Shaping a nanobody against an XRE family regulator

The target is an XRE family transcriptional regulator from Pseudonocardiaceae, possibly just one domain of it.

Target sequence: MPEPIFEAAAILGARIRARRQELKLSQEQLDGRTGVHWSYLGQVERGLRNPSLRNLLRLADGLEIDLAELVRELPAPPADEGENGPERRPRRV

Starting nanobody, numbered sequentially along the chain: DVQLQASGGGSVQAGGSLRLSCVASQNDIFKFVGGWYRQVPGSQRERVALIVNGILYYAGSVEGRFTISRDNAKNSIYLQMNNLKPEDSAVYYCRANGLSSYWGQGTQVTVSS

All structures here are computed models of target and binder together, and every binding outcome is a prediction drawn from them, not a measurement.

The first variant makes the replacement V33I in the binder's CDR1. Scoring it suggests better binding to the target than the starting design gives. The valine only grazes target A14, whereas isoleucine, longer by one carbon, packs against both A14 and I11. These two nonpolar residues lie about one helical turn apart, and the added carbon plausibly fills spare room over them. Elsewhere, the backbone of binder S100 gains a hydrogen bond to target E69. This variant becomes the baseline, the best design so far, on which further replacements are made and against which they are judged.

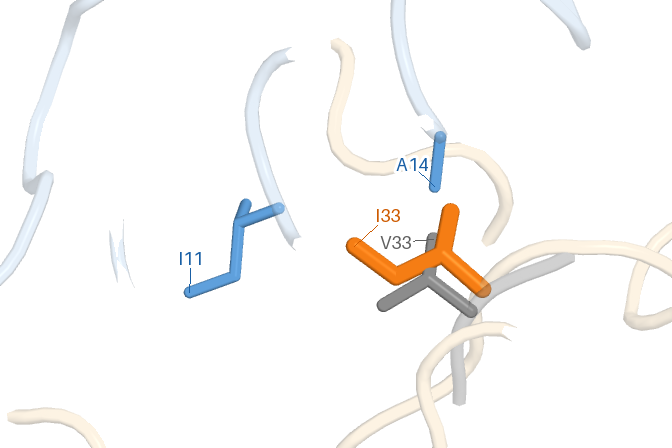
V33I beside target I11 and A14, with the old side chain in gray, the new one in orange and the target's residues in blue. Only one of the repeated predictions is pictured each time, with dashes for its possible hydrogen bonds; the text counts only contacts that most of the models share.

The next variant pairs F32I in CDR1 with N97Y in CDR3. Against the baseline, it likely loses on binding. The ring of binder F32 lies across target R17, A18 and Q21, while isoleucine reaches only A14 and A18. At binder position 97, asparagine packs against target A18, but tyrosine merely brushes I11 and R15. Binder R47 gains packing on target E7 and binder R95 moves away from the like charge of target R15, though the S100 backbone bond goes. Thinner packing at both replaced positions is a reasonable explanation, but we cannot divide the blame between them. The baseline stays.

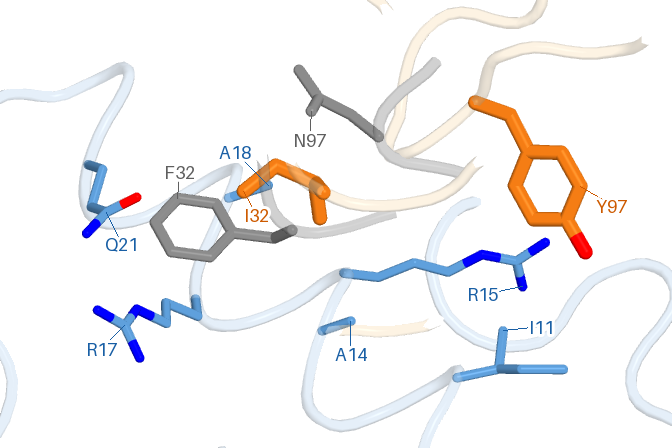
F32I and N97Y, shown with target I11, A14, R15, R17, A18 and Q21.

Now consider G98Y in CDR3. This variant, modelled in complex with the target, is seemingly a weaker binder. Glycine makes a backbone hydrogen bond to target R15. Tyrosine instead packs against R15 and R19 and forms hydrogen bonds to R19 and E22, which sounds like a good trade. However, binder L99 loses its packing on target R19, and the S100 backbone bond to target E69 disappears too. Glycine allows backbone shapes that other residues resist, so the tyrosine may make its own contacts at the expense of the loop's fit. We keep G98.

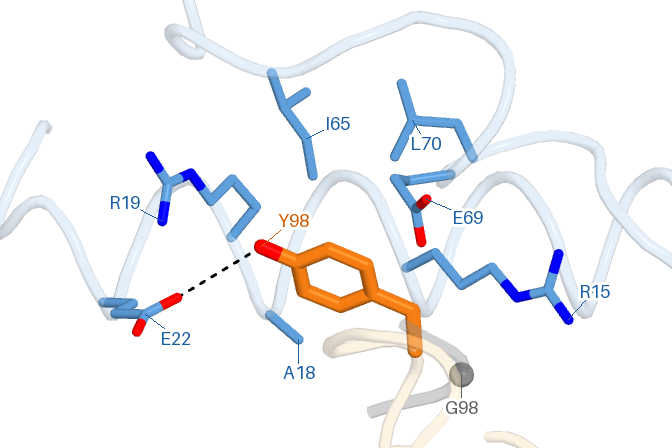
G98Y among target R15, A18, R19, E22, I65, E69 and L70.

For F32Q in CDR1 together with R95Y in CDR3, the model expects binding to fall. Binder Q32 keeps the packing on target A18 and forms a hydrogen bond to Q21, but it no longer lies against R17 and Q21 as the ring does. Binder R95 has a mixed environment: it makes a salt bridge with target E73 while sitting near the positive R15 and R72. Tyrosine removes that repulsion and forms a hydrogen bond to R15, but it gives up the salt bridge, and the S100 backbone bond is again absent. The new hydrogen bonds apparently do not repay the losses, and neither replacement is kept.

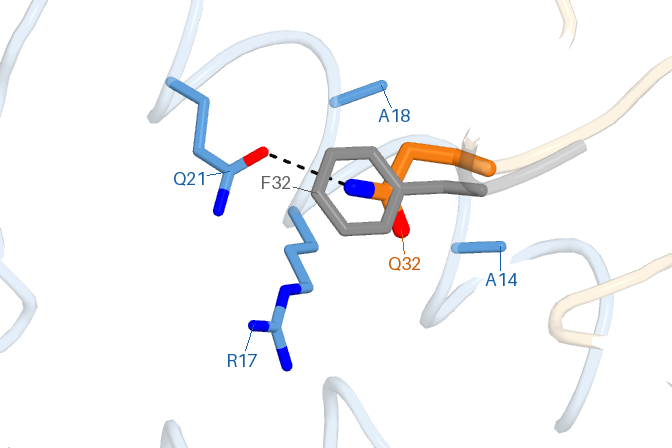
F32Q next to target A14, R17, A18 and Q21.

Next come Y57N in CDR2 and S100W in CDR3. Scoring the pair suggests much poorer binding to the target. In the baseline, binder Y57 packs against target E7 and A10, and binder S100 forms hydrogen bonds to target E69. The variant cannot be placed reliably on the target, so there are no new contacts to read. Removing a ring at one site and inserting a very large one at another could each disturb the fit. Both replacements are dropped.

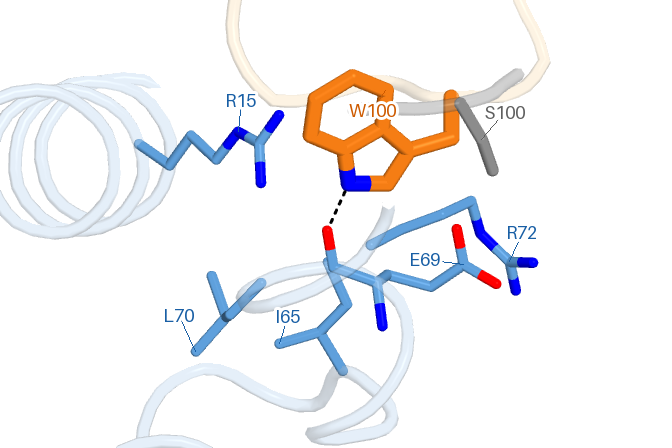
S100W, drawn with target R15, I65, E69, L70 and R72.

Another variant combines N53K in CDR2 with N97Q in CDR3. Against the baseline, it likely loses on binding by a wide margin. Binder N53 makes only glancing contact with target A14 and E45, and binder N97 rests on target A18. Both replacements lengthen a side chain, and one adds a positive charge. The model finds no dependable arrangement for the complex, so contacts cannot tell us which change matters. The baseline is unchanged.

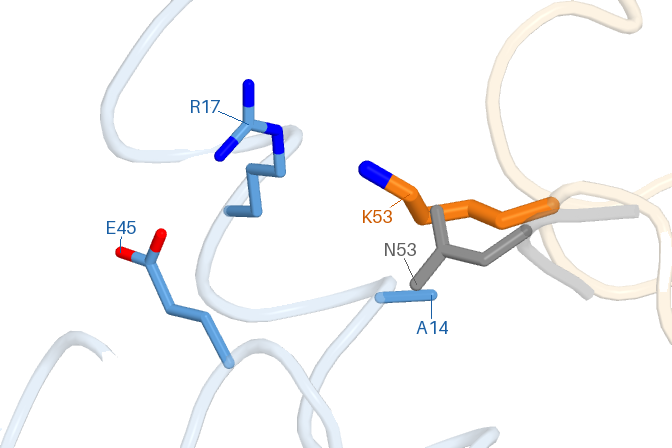
N53K in the vicinity of target A14, R17 and E45.

Take V52W, a single replacement in CDR2. Modelled with the target, this variant is seemingly a far weaker binder. Valine packs against target A10 and I11, and with tryptophan the binder's placement becomes uncertain. Both side chains are hydrophobic, so size and shape are the likely issue: where a compact valine already touches the helix, a double ring probably has no room. V52 remains.

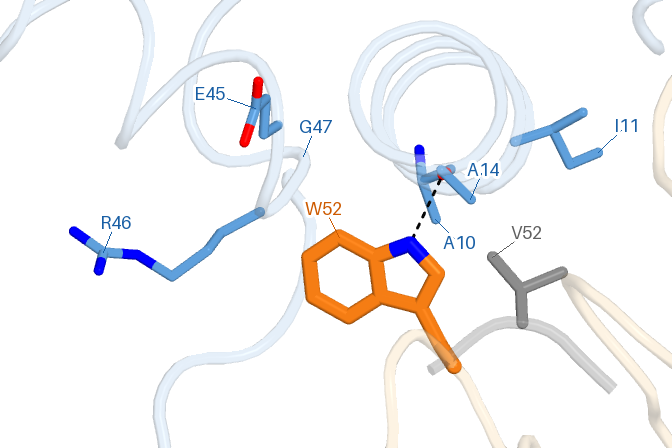
V52W with target A10, I11, A14, E45, R46 and G47.

For L50A with N53S, both in CDR2, the model expects binding to fall. Binder L50 packs against target I11, while binder N53 sits at the margin of target A14 and E45. Both side chains shrink, and no trustworthy geometry emerges for the complex. Shortening the leucine could leave a gap beside I11, but that is an inference, and the serine may contribute as well. Neither is carried forward.

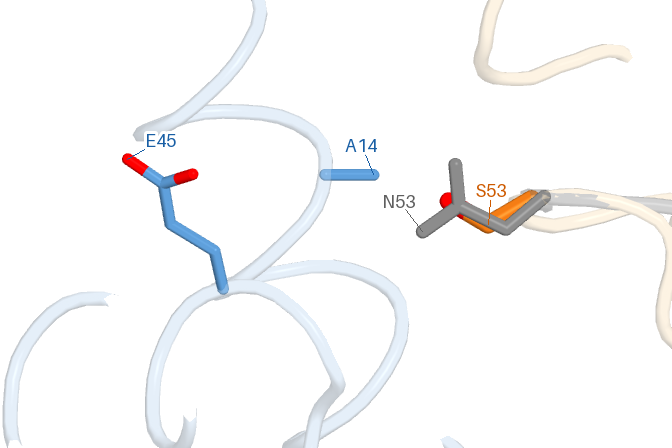
N53S near target A14 and E45.

The following variant makes S100G in CDR3. Scoring it suggests essentially unchanged binding to the target. Serine forms hydrogen bonds to target E69 through both its backbone and its side chain, and glycine keeps only the backbone bond. The hydroxyl therefore seems to be worth little, as is common for exposed polar groups that water can satisfy equally well. With no clear gain, the baseline keeps its serine.

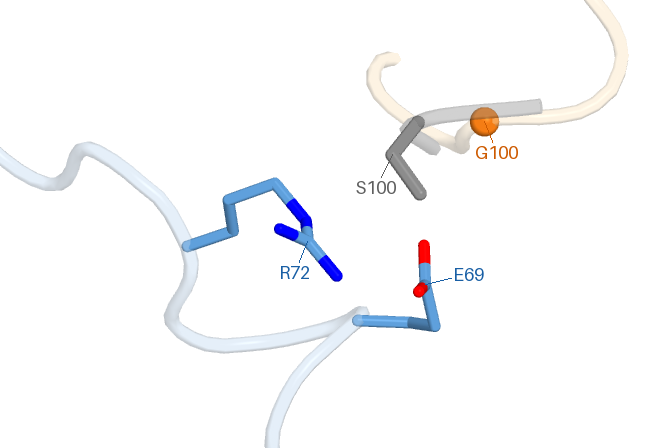
S100G alongside target E69 and R72.

We turn to N97D in CDR3. Against the baseline, it likely wins on binding. Asparagine packs against target A18, whereas aspartate, nearly the same size but negative, forms salt bridges with target R15 and R72. These are the same arginines that sit close to binder R95, so the acid may also offset that crowding of positive charge. The surroundings adjust: binder K31 gains a hydrogen bond to target Q21, binder R47 packs on target E7, and binder L99 shifts its packing from target R19 to A18. The S100 backbone bond to target E69 is lost, which suggests it is dispensable. N97D joins V33I in the baseline.

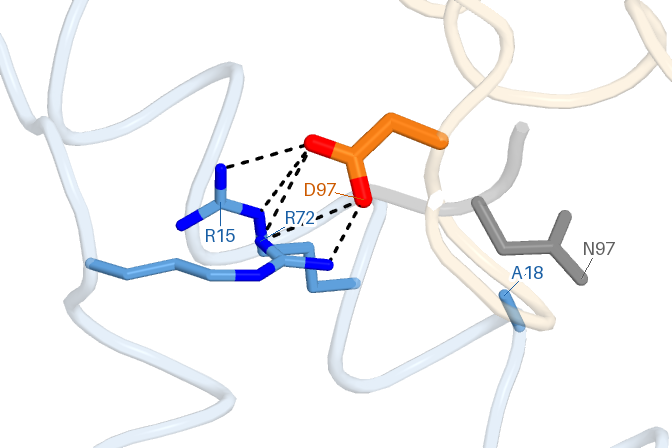
N97D with target R15, A18 and R72.

Now V52Y in CDR2 is combined with R95E in CDR3. The variant, modelled in complex with the target, is seemingly a much weaker binder. The baseline has binder V52 against target A10 and I11 and binder R95 bridged to target E73, but the variant yields no reliable structure of the complex. A glutamate might suit target R15 and R72, yet it would face a like charge in E73. Tyrosine may crowd position 52 as tryptophan seems to, so we cannot judge the charge reversal separately. Both are discarded.

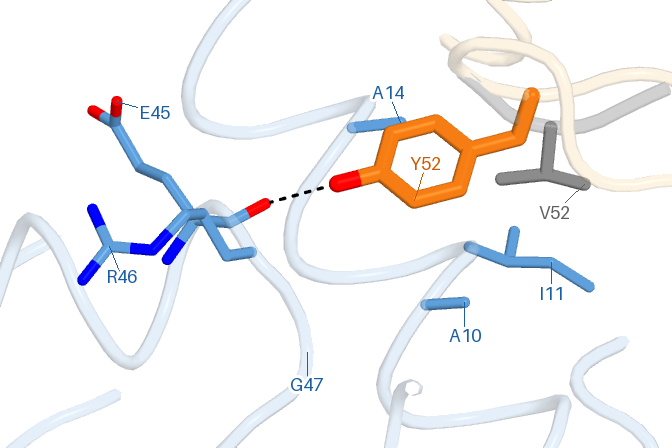
V52Y, shown with target A10, I11, A14, E45, R46 and G47.

For V52W in CDR2 with L99W in CDR3, the model expects binding to fall sharply. Before the change, binder V52 packs against target A10 and I11, and binder L99 against target A18 and E22. Afterwards, the model cannot settle how the proteins meet. V52W alone gives a similar result on the earlier baseline, so this variant says little about tryptophan at 99. The baseline stands.

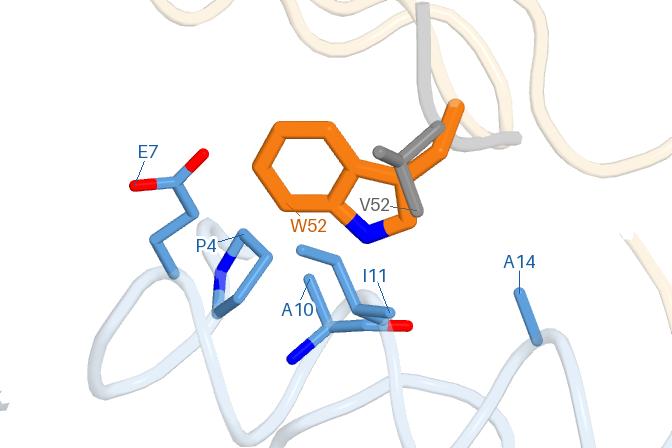
V52W beside target P4, E7, A10, I11 and A14.

Next is Y57K in CDR2. Scoring it suggests poorer binding to the target. Tyrosine packs against target E7 and A10, while lysine only skims target E3 and P4. One might expect a positive side chain to suit these glutamates, but no salt bridge appears. A broad, rigid contact has been exchanged for a flexible chain that makes little, which probably explains the loss. The lysine is not adopted.

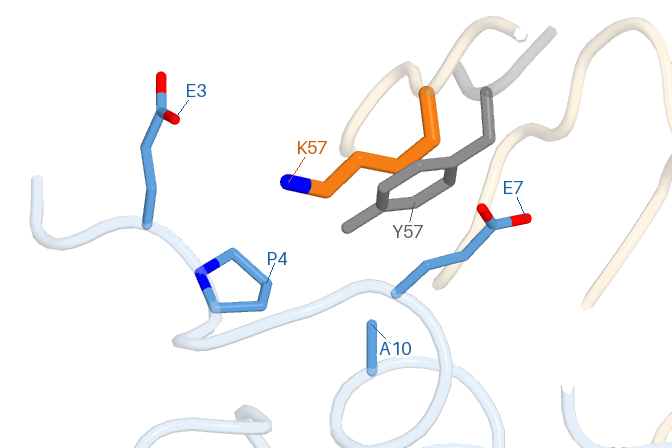
Y57K with target E3, P4, E7 and A10.

The neighbouring replacements S100R and S101D both lie in CDR3. Against the baseline, the pair likely wins on binding. In this baseline, binder S100 has no consistent partner and binder S101 hardly reaches target R72. The new R100 forms a salt bridge with target E22, and the new D101 packs against target R72 and forms a salt bridge with it, although it also approaches the negative E73. Two underused positions now meet opposite charges, which seems to outweigh that repulsion. We cannot say how much each contributes, and both enter the baseline.

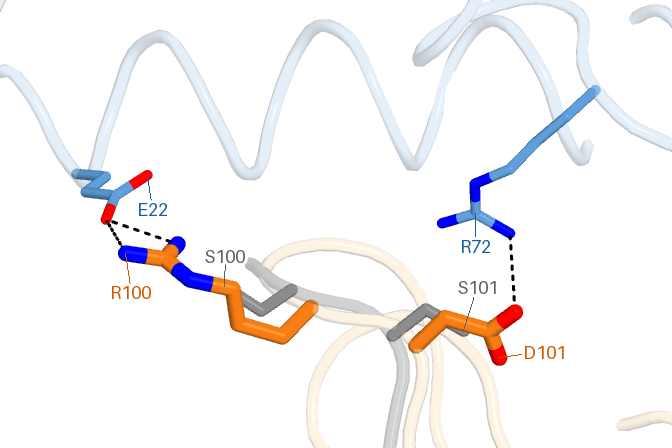
S100R and S101D with target E22 and R72.

Consider Y57T in CDR2. Modelled with the target, this variant is seemingly a weaker binder. Threonine is too short to reproduce the ring's packing on target E7 and A10, and it retains just a light touch on E7. Binder N53 gains a hydrogen bond to the backbone of target E45, but this apparently does not compensate. As with lysine, the result points to the value of the ring's surface, and the threonine is set aside.

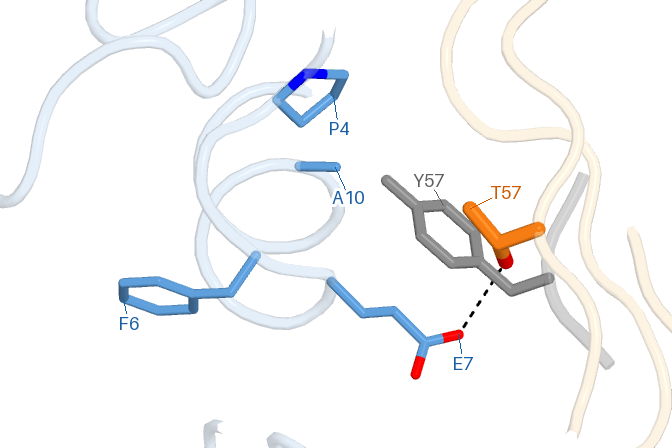
Y57T near target P4, F6, E7 and A10.

For F32Y in CDR1 together with Y57F in CDR2, the model expects binding to rise. Binder Y32 preserves the ring's packing on target R17, A18 and Q21 and adds a hydrogen bond to Q21, while binder K31 loses its own bond to that residue. Binder F57 keeps the packing on target E7 and A10 and extends it to P4. In effect, a hydroxyl is added where it has a polar partner and removed where it makes no evident bond to the target. Neither replacement is tested alone, so the credit belongs to the pair, and both are kept.

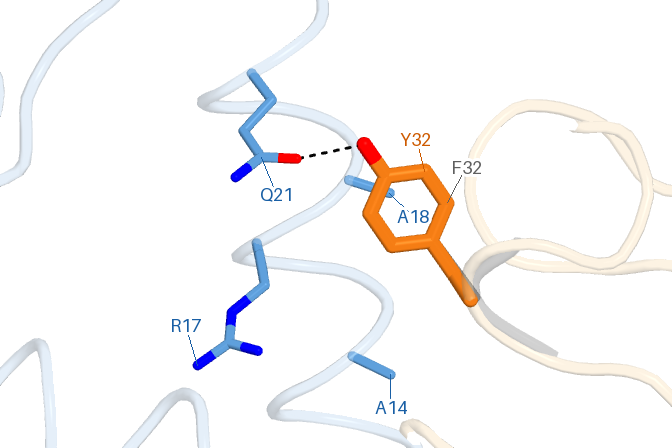
F32Y against target A14, R17, A18 and Q21.

This last baseline is the best design overall, carrying F32Y, V33I, Y57F, N97D, S100R and S101D. It is predicted to bind far better than the starting nanobody, and its interface is modelled with confidence.

Final sequence: DVQLQASGGGSVQAGGSLRLSCVASQNDIFKYIGGWYRQVPGSQRERVALIVNGILFYAGSVEGRFTISRDNAKNSIYLQMNNLKPEDSAVYYCRADGLRDYWGQGTQVTVSS

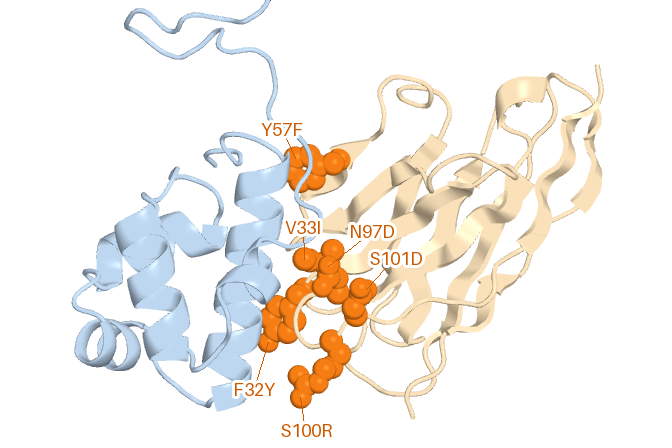
The whole final complex, with the target in pale blue, the binder in pale orange and the side chains that differ from the start as orange spheres.

What does this target want from a binder? Over the nonpolar patch of target A10, I11 and A14, the predictions favor well-fitted aliphatic side chains: binder I33, L50 and V52. On either side they favor aromatic rings, with binder Y32 on target R17, A18 and Q21, and binder F57 on target P4, E7 and A10. Binder I55 adds packing on target P4, and framework R47 forms a salt bridge with target E7.

In CDR3, the predictions favor matched charges: binder D97 facing target R15 and R72, binder D101 facing target R72, and binder R100 facing target E22. The best design also retains binder R95 against target E73, the flexible G98, and L99 against target A18 and E22. The predictions argue against large rings at binder positions 52 and 98 and against giving up the ring at 57. Variants that remove the ring at 32, shorten L50, or replace N53 or R95 also fare worse, though these changes appear only in combinations and the warning is less certain.